A proline stands at the heart of this binding site, in a loop of a Rieske domain-containing protein from the Microgenomates group. Histidines and glutamates lie around it, and an 81-residue helical minibinder reaches them with its first two helices. The structures and binding effects described here may be plausible, but all are computed, not measured.

Target sequence: MKKAAKLSELKDGEVKGVKLNGEEIALYCLGDKVFATSDICTHEQCVISKNYYIDGEEVECTCHGSHFNIKTGENTVPPAAEPLKTYPTKIEGDDVLVES

Starting binder: RIAERVLIQLERFRNDPRMLLDIARYVLKRLEKKEDVDEEDADEFREAVDKTDYDINKGSYTEDDLDELFDMIKKSIKLLD

Predicted starting complex, target first:
Amino acid sequence: MKKAAKLSELKDGEVKGVKLNGEEIALYCLGDKVFATSDICTHEQCVISKNYYIDGEEVECTCHGSHFNIKTGENTVPPAAEPLKTYPTKIEGDDVLVES
Amino acid sequence: RIAERVLIQLERFRNDPRMLLDIARYVLKRLEKKEDVDEEDADEFREAVDKTDYDINKGSYTEDDLDELFDMIKKSIKLLD
Repeated sequence: MKKAAKLSELKDGEVKGVKLNGEEIALYCLGDKVFATSDICTHEQCVISKNYYIDGEEVECTCHGSHFNIKTGENTVPPAAEPLKTYPTKIEGDDVLVES
Repeated sequence: RIAERVLIQLERFRNDPRMLLDIARYVLKRLEKKEDVDEEDADEFREAVDKTDYDINKGSYTEDDLDELFDMIKKSIKLLD
């Protein structure tokens, strides 16, 4: 796992985009836990961290209104027909680590 | 519950052939994974989606073709729940 962000930089209701090993990754904070998905919407490659709305445990890509489960990556509202890739995460102190 | 959320997107994009196809393929993928959906019904839907996709790419589709696709998607959405 590599450091992707500081935990203090993540806020509920916000999505932080980072690049790790050449991949665009979205980071989410839900309560005490952090999650990571691809930052690239599977519909038309819209950047989620720049076009989003958080609805509970789902992220909406606001470009066309696709929804995804943040924990599993499941595409829960069309037009996206494929899930987001998810990444294992870990918190060590103020460091958010991601396996990519 | 899934059906209701998908229907909202279907109505939003009813006049957009490309978006209708994208929604249709979302529905089709979910139906193809359901054990209680008849394979012949899923195959019929897939064939209709593929035909409409082909006609759109050729520029030879009609508004009736889109209305038929819309109605098929709407009917198929009810099977998601």

At the outset, the binder's V6, Q9, I23 and Y26 surround that proline, P78. Each step mutates the best design so far and is compared with it.

## Step 1: Position 5

With R5->T, the modelled interaction gets weaker. From helix 1, arginine forms a salt bridge with the target's E58 and a hydrogen bond to H67. Threonine keeps only the contact with the target's V77, probably because it is too short and uncharged to replace those links. R5 stays.

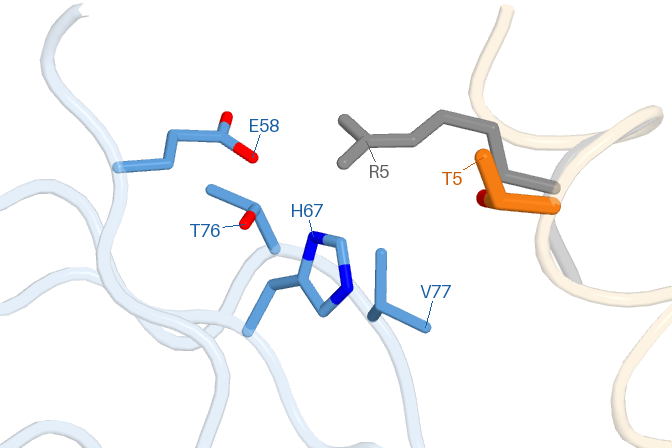
R5->T near the target's E58, H67 and V77, with the old side chain gray, the new one orange and target residues blue. These views use one predicted model apiece and draw its polar contacts as dashes; the text counts only contacts that most of the models share.

## Step 2: Positions 26, 52 and 74

Y26->F + T52->S + K74->A improves predicted binding, and all three are kept. On helix 2, phenylalanine gives up tyrosine's hydrogen bond to the target's T76 backbone but lies along the whole stretch from N75 to P78. The binder's D22 also gains contact with P79. The other two mutations, on helices 3 and 4, make no lasting target contact, and the credit cannot be divided.

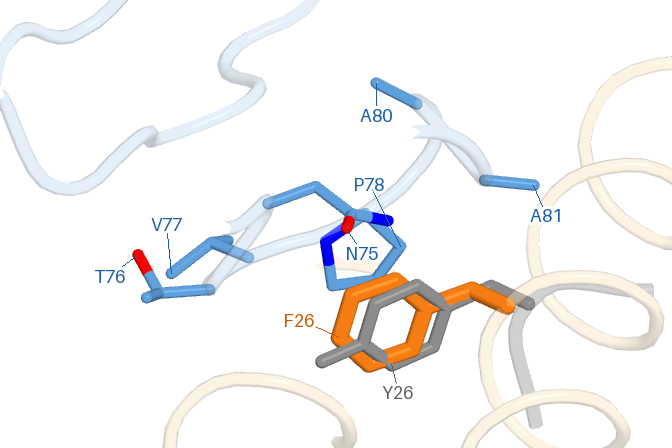
Y26->F beside the target's N75, T76, V77 and P78.

## Step 3: Positions 5 and 30

Computed binding goes down sharply with R5->S + R30->L. Serine loses the links to the target's E58 and H67, while leucine loses the salt bridge to E74 and the hydrogen bond to the N75 backbone. Removing positive partners for both glutamates likely explains the drop.

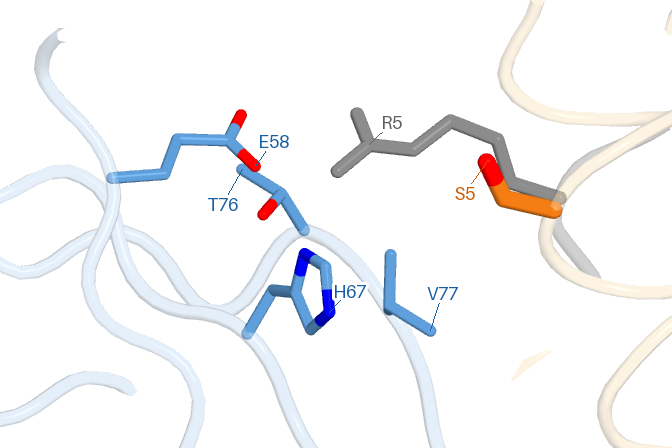
R5->S near the target's E58, H67 and V77.

## Step 4: Positions 9, 13 and 23

Q9->L + F13->L + I23->L is predicted to be very harmful. Before, Q9 hydrogen-bonds to the backbone of the target's H64 and P78, F13 rests against H64, and I23 touches P78 and P79. Afterward the binder cannot be placed reliably, so no single leucine can be blamed from this step.

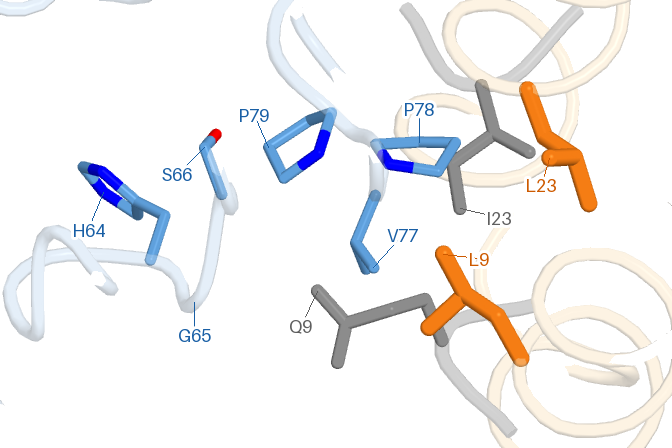
Q9->L and I23->L by the target's H64, V77, P78 and P79.

## Step 5: Position 26

F26->Q is expected to reduce affinity greatly. The ring had covered the target's N75 through P78, and with glutamine the binder's placement becomes uncertain. A flexible polar side chain seems a poor substitute for a broad, flat surface against this loop.

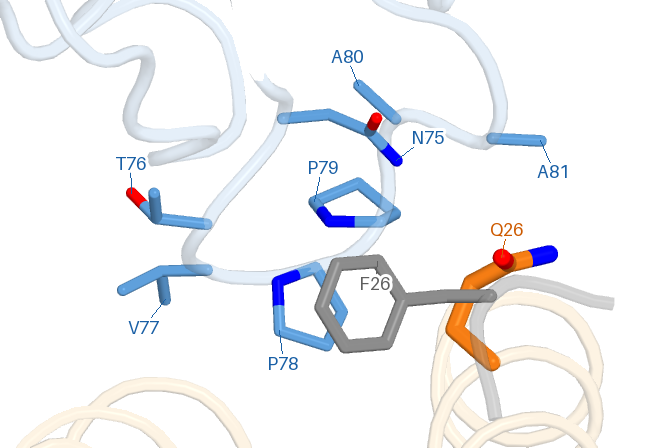
F26->Q along the target's loop from N75 to A81.

## Step 6: Positions 22, 23 and 26

Predicted binding is reduced by D22->S + I23->V + F26->Y. Serine keeps a hydrogen bond to the target's H43 and removes a negative charge near E44, but fits less closely against H43. Valine no longer reaches P79. Tyrosine regains the T76 backbone bond and trades V77 for A81, while the binder's K29 loses a hydrogen bond to the A81 backbone. The smaller side chains may be the cost, though neither is tested alone.

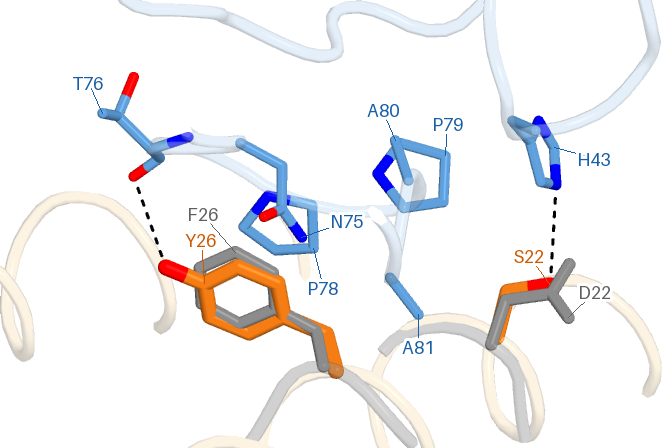
F26->Y and D22->S with the target's H43, T76, P78, P79 and A81.

## Step 7: Position 13

With F13->Y, the modelled interaction gets stronger. The helix 1 ring still leans on the target's H64, and the new hydroxyl allows a hydrogen bond to its backbone. The binder's R12 loses its own bond to that backbone, but ring contact and bond together in one residue appear to be the better arrangement. Y13 is carried forward.

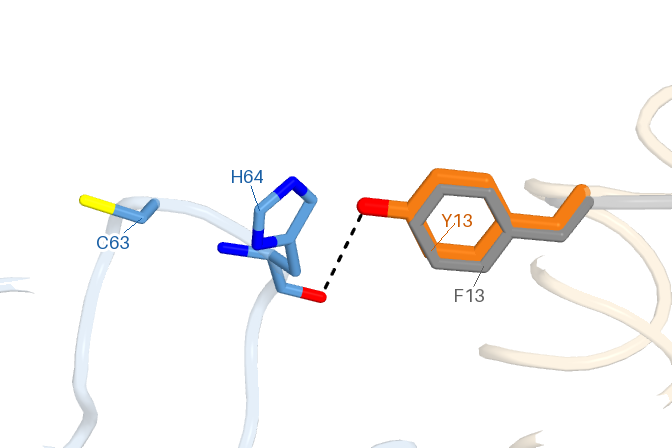
F13->Y beside the target's C63 and H64.

## Step 8: Positions 12, 13 and 30

R12->L + Y13->H + R30->E greatly reduces predicted binding. R12 had only grazed the target's H64 and G65, and leucine makes no lasting contact. Histidine keeps the H64 backbone bond but loses the ring contact. Glutamate at 30 abandons the target's E74 and N75, and its charge would be expected to repel E74.

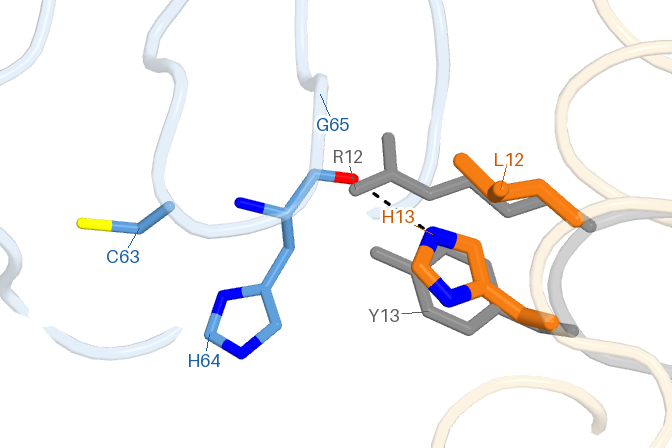
Y13->H and R12->L near the target's C63, H64 and G65.

## Step 9: Positions 5 and 13

Computed binding falls steeply with R5->S + Y13->H. This time histidine keeps both kinds of contact with the target's H64, but serine again loses E58 and H67. The binder's F26 and K29 also slip from N75 and A81, respectively. Together with step 1, this points toward the missing arginine, without clearing the histidine.

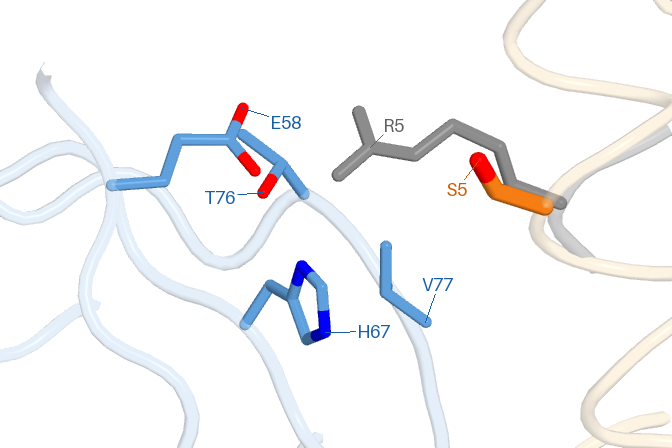
R5->S with the target's E58, H67, T76 and V77.

## Step 10: Position 9

Q9->L is predicted to be very harmful. Glutamine bridges the backbones of the target's H64 and P78 while touching G65, V77 and P78. Leucine is similar in size but cannot form those hydrogen bonds, which probably explains why no dependable bound position emerges. This mutation alone could account for step 4.

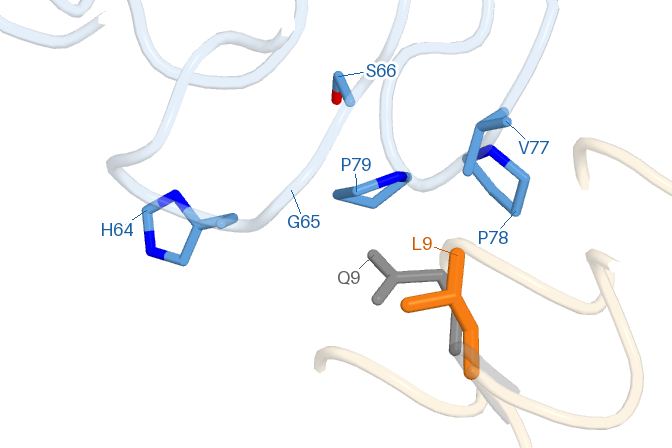
Q9->L among the target's H64, G65, V77 and P78.

## Step 11: Position 30

R30->K is expected to enhance affinity, and it is kept. Lysine preserves the salt bridge to the target's E74 and the bond to the N75 backbone, then adds a further hydrogen bond and close contact with N75. Its smaller charged tip seems to suit this corner, even though the binder's D22 loses touch with P79.

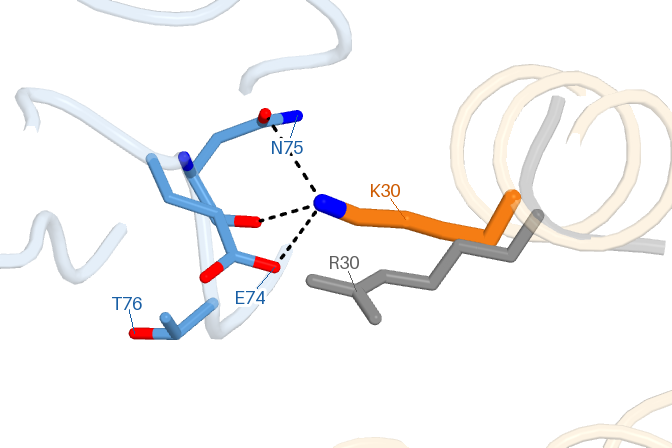
R30->K beside the target's E74, N75 and T76.

## Step 12: Position 1

R1->S leaves predicted binding essentially unchanged. Neither residue at the binder's tip holds on to the target, so this charge has no partner to lose. R1 remains.

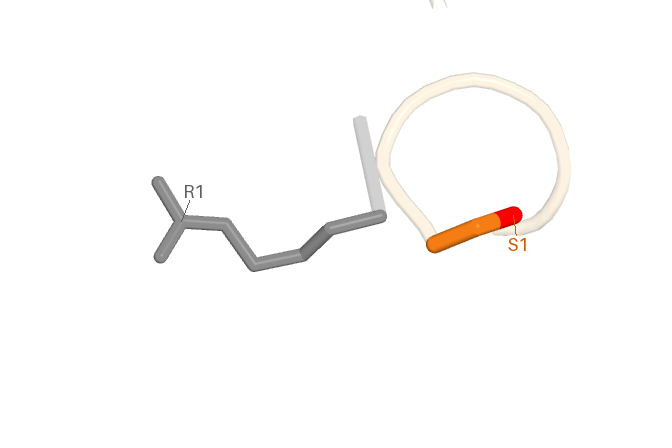
R1->S, with no target residue close enough to draw.

## Step 13: Positions 22 and 30

The modelled interaction gets much weaker with D22->S + K30->N. Serine now loses the target's H43 altogether, touching P79 instead, and the short, neutral asparagine lets go of E74 and N75. The binder's Y13 also loses its ring contact with H64. Any relief from removing the charge near E44 is apparently outweighed.

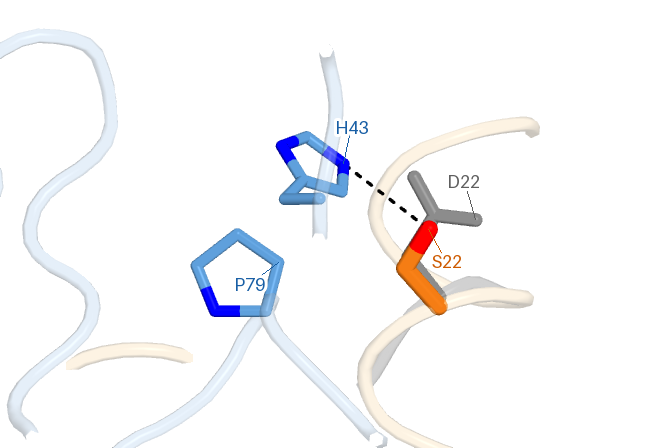
D22->S near the target's H43 and P79.

## Step 14: Positions 2 and 6

Computed binding goes up with I2->M + V6->A, and both helix 1 mutations are kept. Methionine brushes the target's E74 as well as T76, and alanine maintains valine's contact with P78. The binder's I23 regains P79, while R5 loses its bond to H67. A smaller residue at 6 may let the helices settle around the prolines, but the contacts do not show which mutation helps.

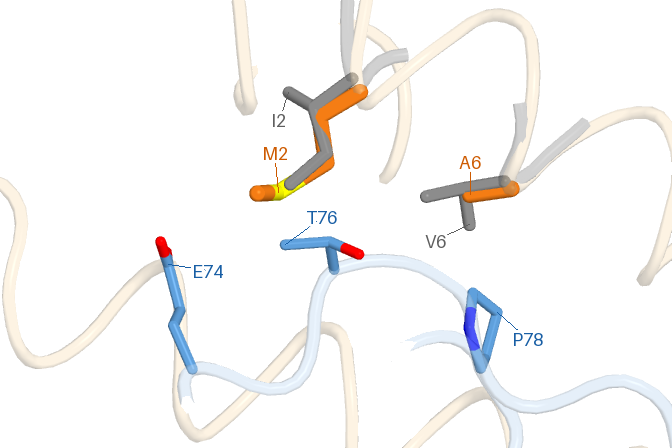
V6->A and I2->M by the target's E74, T76 and P78.

## Step 15: Positions 29 and 30

K29->A + K30->S is expected to reduce affinity. Alanine loses the salt bridge to the target's E82 and only skims A81, while serine reaches neither E74 nor N75. The binder's F26 trades N75 for A81. Helix 2 is left without either salt bridge, the likely source of the decline.

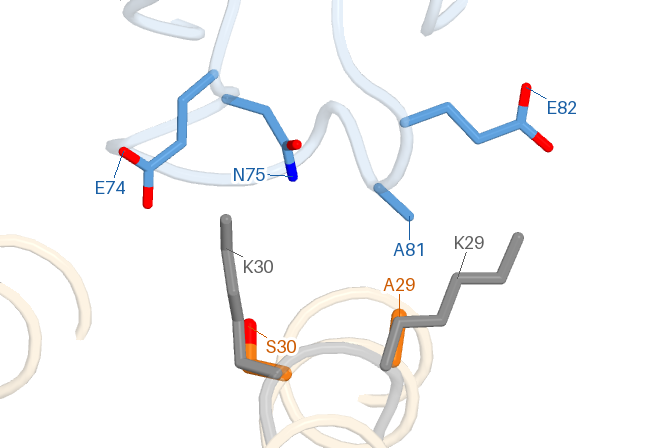
K29->A and K30->S near the target's E74, N75, A81 and E82.

## Step 16: Position 26

F26->Y is predicted to be harmless, with no clear gain, so F26 stays. Tyrosine gives up the target's N75, T76 and V77 but keeps P78 and adds A81. An aromatic ring against P78 may be what matters most, which cautions against crediting step 2 to phenylalanine alone.

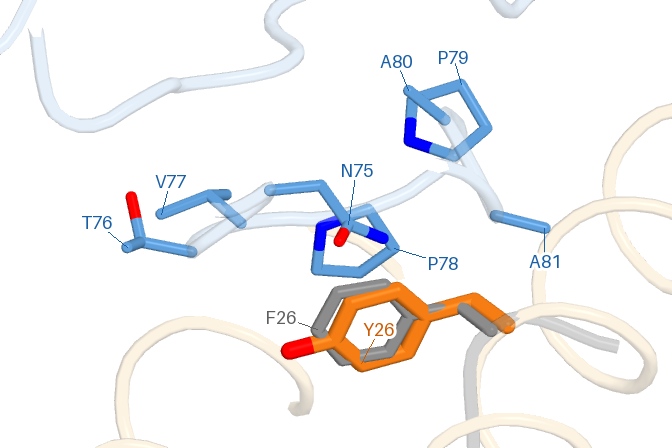
F26->Y along the target's loop from N75 to A81.

## Step 17: Position 25

Predicted binding is about the same with R25->K. Lysine rests on the target's A81, which arginine only grazed, but this added contact at the edge seems to count for little. R25 is retained.

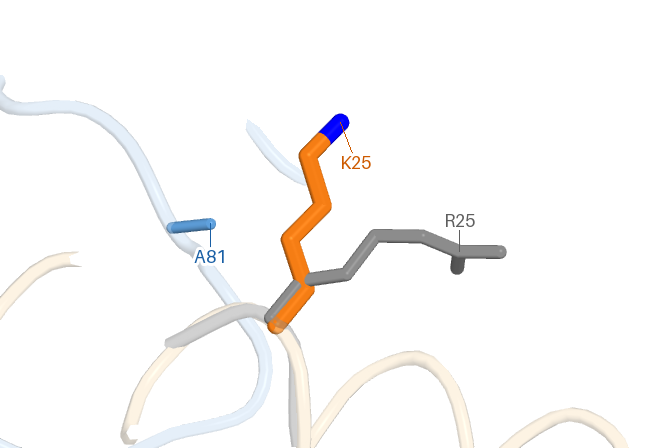
R25->K beside the target's A81.

## Step 18: Positions 6 and 30

With A6->I + K30->N, computed binding goes down sharply. Isoleucine still touches the target's P78, but asparagine again loses E74 and N75. The binder's I23 loses P79, and K29 fits less closely against E82 while gaining a bond to the A81 backbone. The missing lysine is a likely cause, and extra bulk at 6 may contribute.

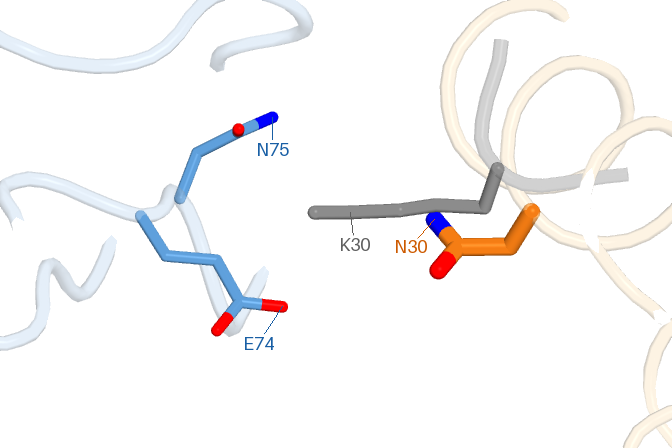
K30->N near the target's E74 and N75.

## What this target wants

The best design overall comes from step 14 and carries I2->M + V6->A + F13->Y + Y26->F + R30->K + T52->S + K74->A. Its predicted binding is far better than the start's, with a confidently modelled interface.

Final binder: RMAERALIQLERYRNDPRMLLDIARFVLKKLEKKEDVDEEDADEFREAVDKSDYDINKGSYTEDDLDELFDMIAKSIKLLD

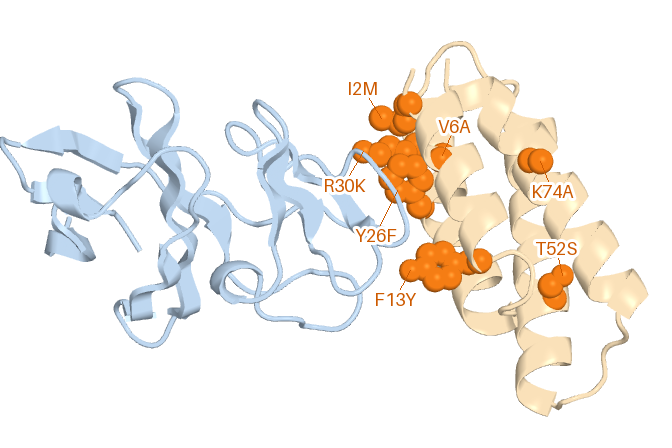
The final complex, with the target pale blue, the binder pale orange and side chains that differ from the start as orange spheres.

At the center, the predictions favor glutamine at binder position 9, bonding to the backbone of the target's H64 and P78, and an aromatic ring at 26 against P78. Tyrosine at 13 gives H64 both a ring and a hydrogen bond. The binder's A6, M19 and I23 supply nonpolar contact around the prolines, and D22 bonds to the target's H43, though none of these is tested alone.

Around the rim, the predictions favor long, positive side chains facing the target's glutamates: arginine at 5 for E58, lysine at 30 for E74 and N75, and, less certainly, lysine at 29 for E82. They argue against leucine at 9, glutamine at 26, and short, neutral or acidic replacements at 5 and 30.